# Editing a nanobody against a cyclophilin-like domain

The surface covered by this nanobody was a patch of strands and loops on a cyclophilin TM1367-like domain-containing protein. It offered aromatic rings to pack against, exposed backbone groups for hydrogen bonding, and a proline-containing loop to one side. All structures and binding effects described here were predicted by computation, not measured.

Target sequence (possibly one domain of the protein): MSTKIKIHTASTGYVEAEIIEEKNPETSKAIIDSLPFESSASTWGEEVYFSIPVDVNEEKSQQEVEIGDCGYWPSGNCFCIFFGRTPASSGDKPVAASPVNVFGRVLGDPKVFNKVKDGETIKVEKA

Starting nanobody: QVQLQESGGGLVQPGGSLTLSCAASGYTFSYAAMGWFRQAPGKENEGVAAINSDGSFITYADSVKGRFTISRDNAKDTVYLRMNSLKPEDTAIYYCASLYSNKARRYAKSYWGQGTQVTVSS

Folding the sequences together gives this model.
Amino acid sequence: MSTKIKIHTASTGYVEAEIIEEKNPETSKAIIDSLPFESSASTWGEEVYFSIPVDVNEEKSQQEVEIGDCGYWPSGNCFCIFFGRTPASSGDKPVAASPVNVFGRVLGDPKVFNKVKDGETIKVEKA
Amino acid sequence: QVQLQESGGGLVQPGGSLTLSCAASGYTFSYAAMGWFRQAPGKENEGVAAINSDGSFITYADSVKGRFTISRDNAKDTVYLRMNSLKPEDTAIYYCASLYSNKARRYAKSYWGQGTQVTVSS
């Protein structure tokens, strides 16, 4: 069983994602328990990130992630959506600026997040 | 007001060298990871190099690895990109970018510079 969430911005509309609880279960639980939330999006190459009301430690963190991954960044208390190369990437895979706890994956084409503008309202809720 | 100002771009022949600088102001630079992006005409932005806030983790794009070196001087609030063995394919506008975070204030934001042109041609 996996929890599905929907992520909304004016530029993308609703985008579905699924929570992958087995990778980082404490992070996943904290994210689910805090839904819904709303924030202001920031961009960092092909990554969108935003502060959320979740404060958990590094778990089974990683810096190199997959296109479509959703990660929690403990340094900034941020929900991160990775959809391509970041300034830290050595190849085509996304690389976080510091380790993140991967907790989910965008369903469908994650490249739609290229439409997101800095400062745009982003909302996350259970699907 | 946060500002990132790139400098050091210009015209250089193939095989030449340039060093780009990015001076930051308006925030605590030592809280920020820094990176360089580039955009050639008609191409998407490409990450070039990145360095975390204390300099302990550095990455490079495969296309520049071994030729480019990123460094930072937190006393001068400046990040550098030393570019050696330049090729025509390196021609682009190079942008400095900053990923700032302050966990105590639950705040994170990215900033971009205006860009500096690097042109490699004979």

Numbering is sequential along each chain and follows no antibody scheme. The nanobody's third binding loop, CDR3, lay across target W44, Y49 and W73, while its framework and CDR2 reached target P87, A88, S90 and Q63. Every edit was to the binder, and each design was built on and compared with the baseline, the best design up to that point.

## 1. L99I+S110D

The CDR3 pair L99I+S110D was predicted to be deleterious. Binder L99 had packed against target W44, Y49 and W73, and binder S110 had hydrogen-bonded to target Y49 and the T43 backbone. The edited nanobody could not be placed reliably, leaving it unclear whether the altered branching or the new charge was responsible.

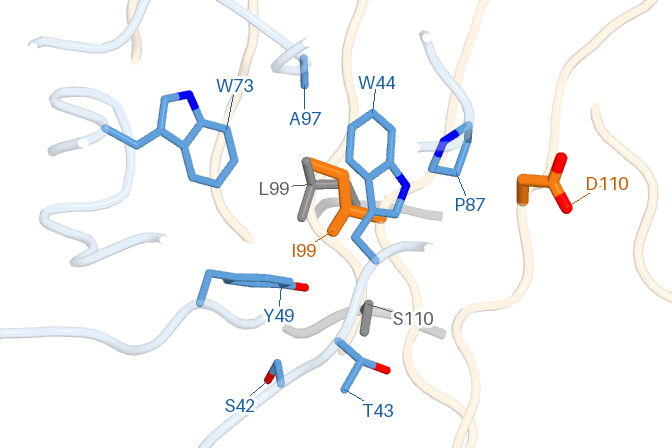
L99I+S110D near target W44, Y49 and W73, with old side chains in gray, new ones in orange and target residues in blue. These views use one predicted model apiece and draw its polar contacts as dashes; the text follows the consensus of the predictions, so the two can differ.

## 2. T59L+S98T

With T59L+S98T, predicted binding was reduced. Binder T59 in CDR2 had only grazed target A88, and binder S98 in CDR3 had only grazed target W44. The larger side chains gave no dependable complex, which such marginal contacts did not explain.

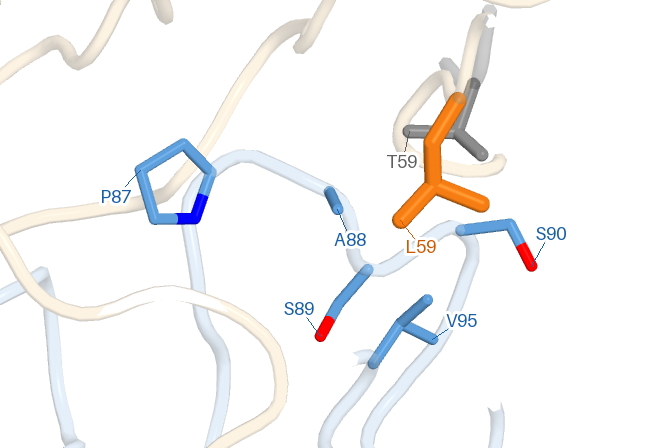
T59L, overlaid on the earlier pose, near target P87, A88 and S90.

## 3. K109F

K109F had a negative predicted effect. Binder K109 in CDR3 had bonded to target Y49 through its backbone, which phenylalanine could also do in principle. Yet the pose became uncertain, suggesting that the side chain's charge or flexibility mattered too.

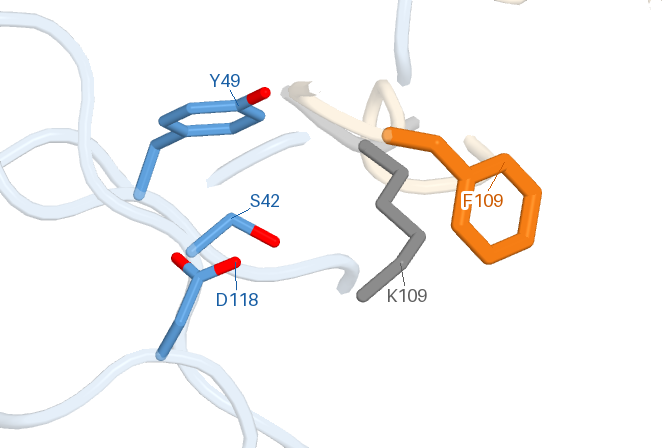
K109F, overlaid on the earlier pose, near target S42, Y49 and D118.

## 4. S98I+S101F

S98I+S101F was inferior by the score. These CDR3 serines had lain against the target's tryptophans, binder S98 lightly on W44 and binder S101 on W73. No convincing pose emerged, perhaps because one or both hydrophobic replacements were too bulky.

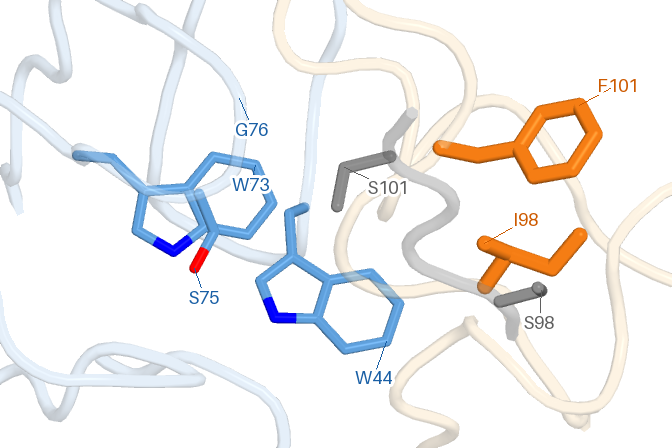
S98I+S101F, overlaid on the earlier pose, near target W44, W73 and G76.

## 5. L99I

L99I alone was predicted to be neutral and was not retained. Isoleucine packed against target W44, Y49 and W73 just as its isomer leucine had. This tolerance pointed to S110D, alone or in combination, as the liability in design 1.

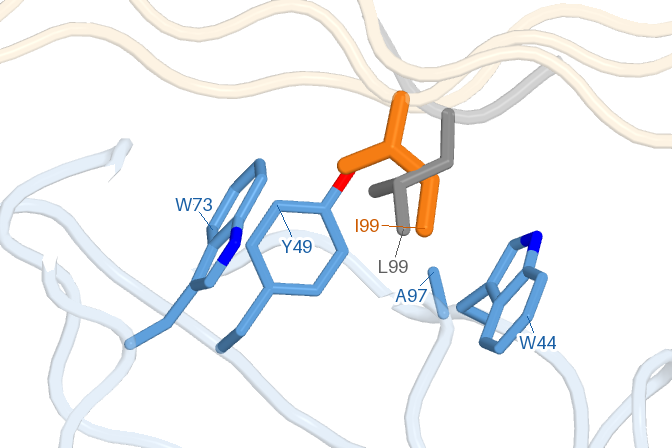
L99I near target W44, Y49 and W73.

## 6. L99F+K109G

Predicted binding fell with L99F+K109G. Neither the aromatic packing of binder residue 99 nor the bond from binder residue 109 to target Y49 could be assessed, because the pose was unreliable. The ring may have crowded the site, or glycine may have loosened CDR3.

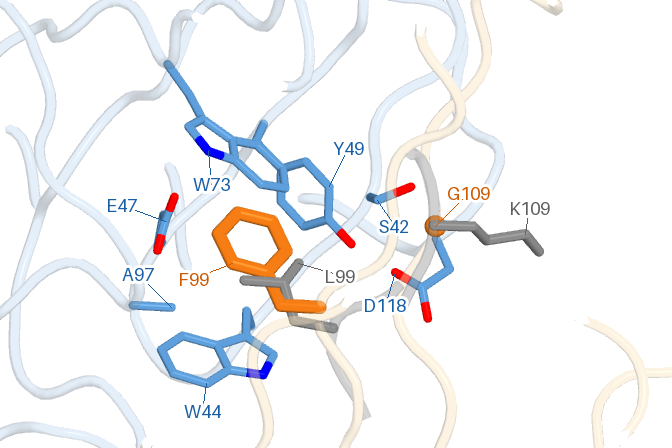
L99F+K109G near target W44, Y49, W73 and D118.

## 7. A97Y

A97Y was predicted to be strongly beneficial and became the baseline. At the base of CDR3, binder A97 had touched only target W44, whereas tyrosine reached both W44 and P87. Aromatic rings pack well against proline, and this one plausibly filled the space between the two.

The pose also shifted, engaging the framework. Binder E44 formed a salt bridge with target R85, and the backbones of binder N45 and G47 bonded to target R85 and the P87 backbone, respectively.

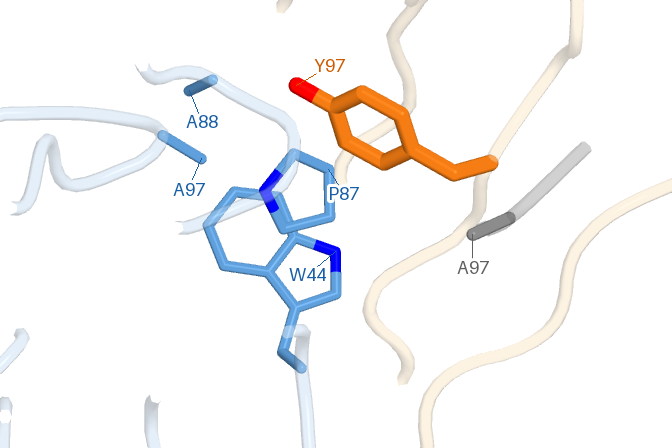
A97Y near target W44, P87 and A88.

## 8. S101Q

The predicted effect of S101Q was strongly negative. In the shifted pose, binder S101 had hydrogen-bonded to the backbone of target G76, but glutamine merely rested against that residue. Its polar group probably sat too far out to replace the short serine's hydroxyl.

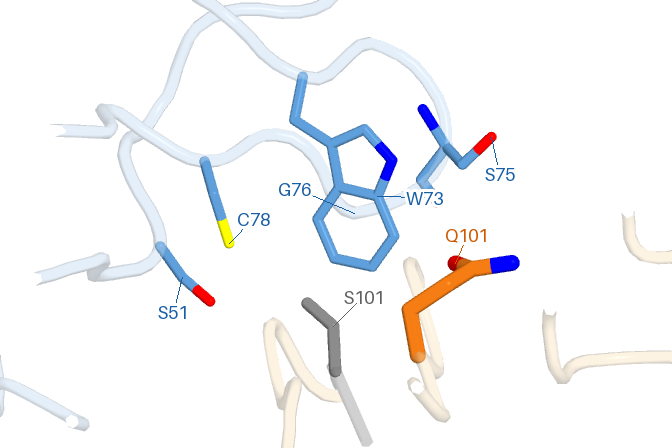
S101Q near target W73, S75 and G76.

## 9. K103R+R106K

K103R+R106K sharply reduced predicted binding, although both CDR3 charges were conserved. Binder R103 kept the lysine's salt bridge to target D55 and packing on N77, adding a bond to the V56 backbone. Binder residue 106 traded packing on target P53 for a backbone bond to S51, and binder A108 lost its backbone bond to target S42. These mixed changes did not readily explain so large a decline.

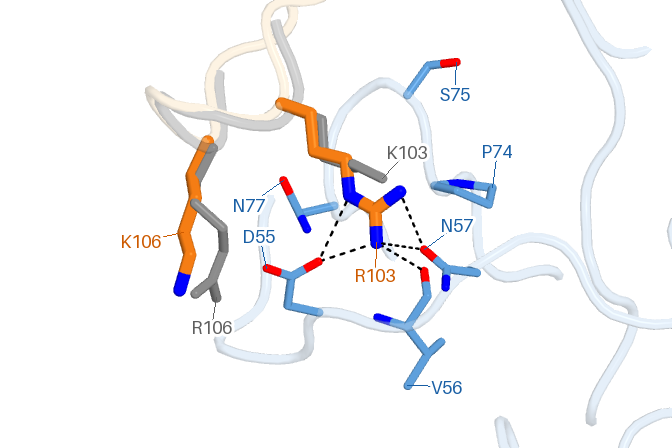
K103R+R106K near target D55, V56 and N77, with the old binder overlaid on the new pose.

## 10. L99K+S110T

L99K+S110T was far superior by the score, and both edits entered the baseline. Binder K99 preserved the leucine's packing on target W44, Y49 and W73 and added a salt bridge to target E47. Lysine can do both because its charge tips a long hydrocarbon chain.

Binder T110 kept the serine's contacts with target T43, W44 and Y49, adding a side-chain bond to Y49 and a backbone bond to S42. Binder G47 and A108 lost their backbone bonds to target P87 and S42, respectively. The gain could not be apportioned between the edits.

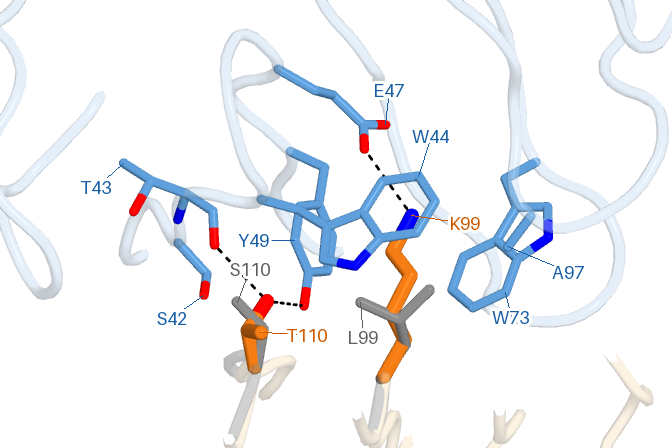
L99K+S110T near target S42, W44, E47 and Y49.

## 11. R106P

R106P was predicted to be deleterious. Binder R106 had packed on target P53, whereas proline only brushed target S51 and may have constrained the loop. Binder K103 also gave up its salt bridge to target D55 and moved against target P74, S75 and G76.

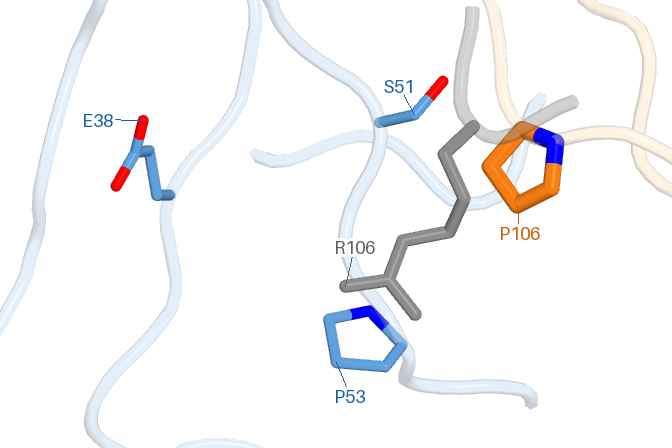
R106P near target E38, S51 and P53.

## 12. Y107H

For Y107H, the predicted effect was negative. Both rings at this CDR3 position made only slight contact with target S51. The backbone bond to target S42 passed from binder T110 to A108, hinting at an indirect effect on loop shape.

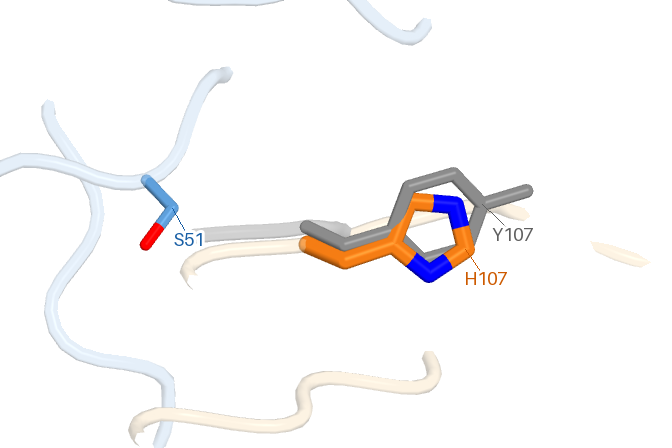
Y107H near target S51.

## 13. A108V

A108V improved predicted binding and joined the baseline. Valine packed on target Y49 as alanine had, and its two extra carbons presumably covered the ring better.

Binder K103 exchanged its salt bridge to target D55 for bonds to the P74 and S75 backbones and packing on G76. Binder E46 and S101 lost packing on target S90 and G76, respectively. A similar K103 movement had accompanied the decline in design 11, so it was unlikely to explain the gain alone.

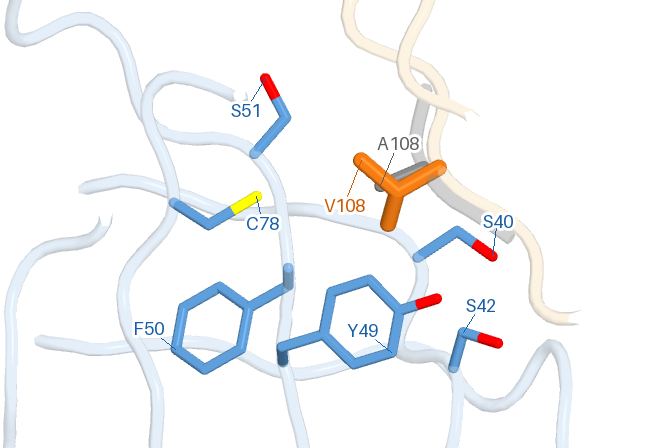
A108V near target S42, Y49 and S51.

## 14. T110L

T110L was far inferior by the score. Binder T110 had hydrogen-bonded to target S42, T43 and Y49, and with leucine no trustworthy pose remained. A larger side chain without a hydroxyl apparently did not suit this polar site.

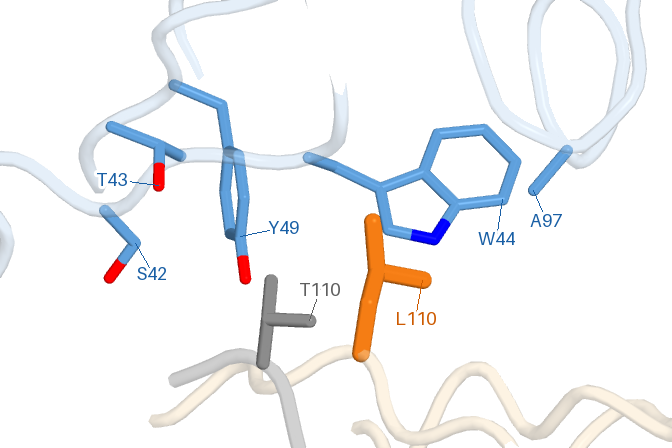
T110L near target S42, T43 and Y49.

## 15. Y97K

Predicted binding dropped steeply with Y97K. Unlike the tyrosine, lysine scarcely reached target W44 and lost P87, suggesting that a thin, charged chain could not replace the ring. The pose shifted, and binder N45 and G47 lost backbone bonds to target R85 and S89. Contacts with target A88 and S90 reappeared, as in the starting design.

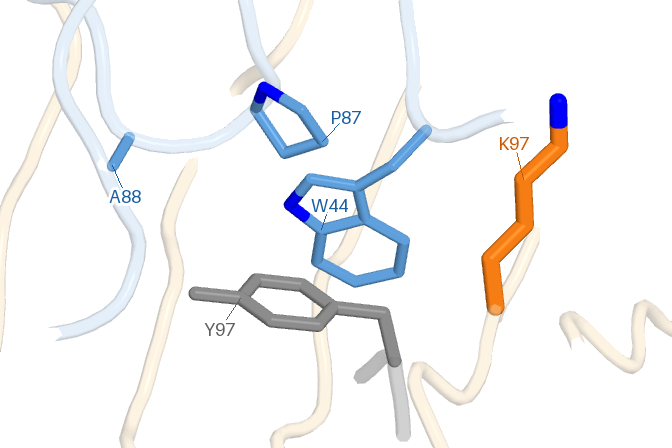
Y97K near target W44, P87 and A88.

## 16. Y97F+T110A

Y97F+T110A, which removed two hydroxyls, was predicted to be strongly deleterious. Binder F97 still packed on target W44 and P87. Binder A110 touched target W44 but lost all the threonine's hydrogen bonds, although binder K109 regained a backbone bond to target Y49. T110A was therefore the likelier cause, though it was not tested alone.

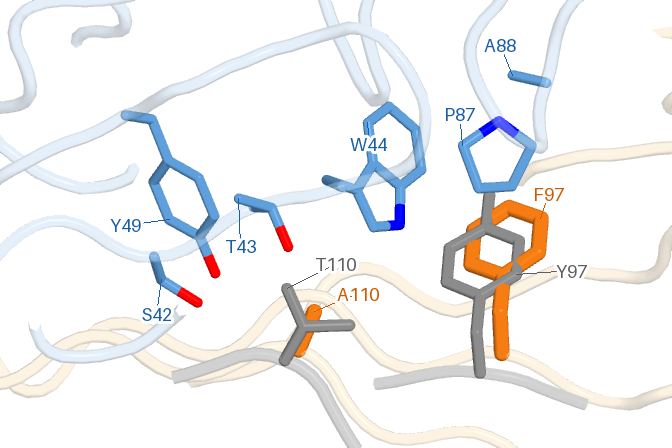
Y97F+T110A near target T43, W44, Y49 and P87.

## 17. R106Q+T110D

R106Q+T110D had a large negative predicted effect. Binder R106 had by then been bonding to the target E38 backbone, while glutamine only skimmed target S51. Binder D110 touched target W44 and kept one bond to Y49 but lost those to S42 and T43. Unlike a hydroxyl, a carboxylate cannot donate a hydrogen bond to a backbone carbonyl. Neighbouring contacts also rearranged, and either edit could have contributed.

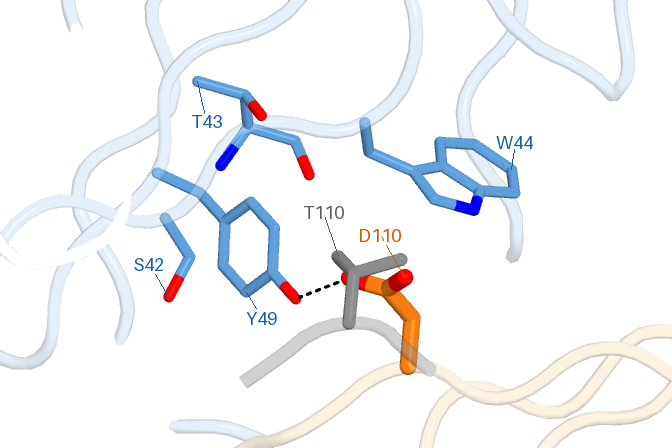
T110D near target S42, T43, W44 and Y49.

## 18. Y107E+V108T

Y107E+V108T was inferior by the score. Binder E107 lost the tyrosine's faint contact with target S51. Binder T108 still packed on target Y49 and gained bonds to S42, but binder T110 lost its own bond to S42. The new bonds thus partly replaced an existing one, and the two edits' effects could not be separated.

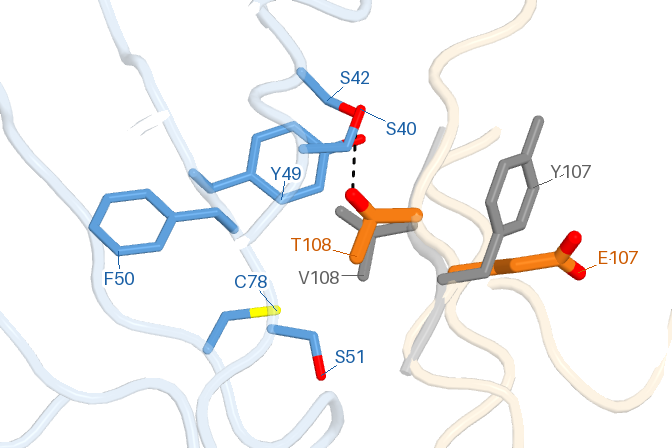
Y107E+V108T near target S42, Y49 and S51.

## The final design

Design 13, carrying A97Y+L99K+A108V+S110T, was the best overall. Its interface was modelled with confidence, and its predicted binding was greatly improved over the start.

Final nanobody: QVQLQESGGGLVQPGGSLTLSCAASGYTFSYAAMGWFRQAPGKENEGVAAINSDGSFITYADSVKGRFTISRDNAKDTVYLRMNSLKPEDTAIYYCYSKYSNKARRYVKTYWGQGTQVTVSS

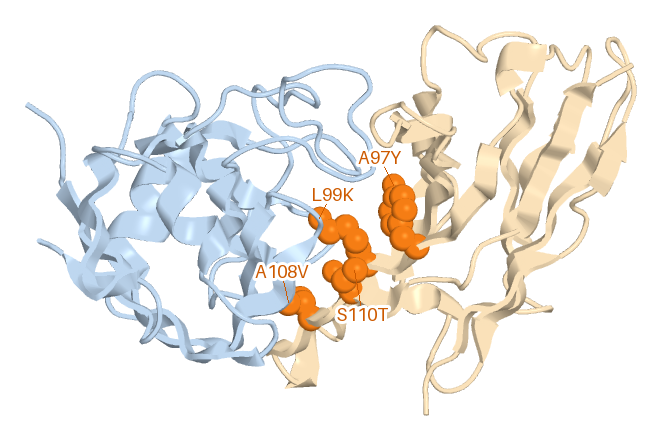
The whole final complex, with the target in pale blue, the binder in pale orange and the side chains that differ from the start as orange spheres.

## What this target wants from a binder

The predictions favored a CDR3 that covered the target's aromatic rings while bonding to the polar groups beside them. Binder position 97 called for an aromatic ring spanning target W44 and P87, and position 108 for a compact hydrophobe such as valine on target Y49. The best pairing at binder positions 99 and 110 was a lysine crossing the aromatic cluster to target E47, with a threonine bonding to S42, T43 and Y49.

The models also favored keeping binder S101 short beside target G76, along with K103 at the P74–N77 segment, R106 near E38, and K109, which finally formed a salt bridge with D118. Binder framework residues E44, N45 and G47 supported the interface at target R85 and S89.

The edits to avoid, by these predictions, were lysine at binder position 97, glutamine at 101, proline at 106, histidine at 107, phenylalanine at 109 and leucine at 110. Alanine and aspartate at 110 were also suspect, although each was seen only alongside another edit.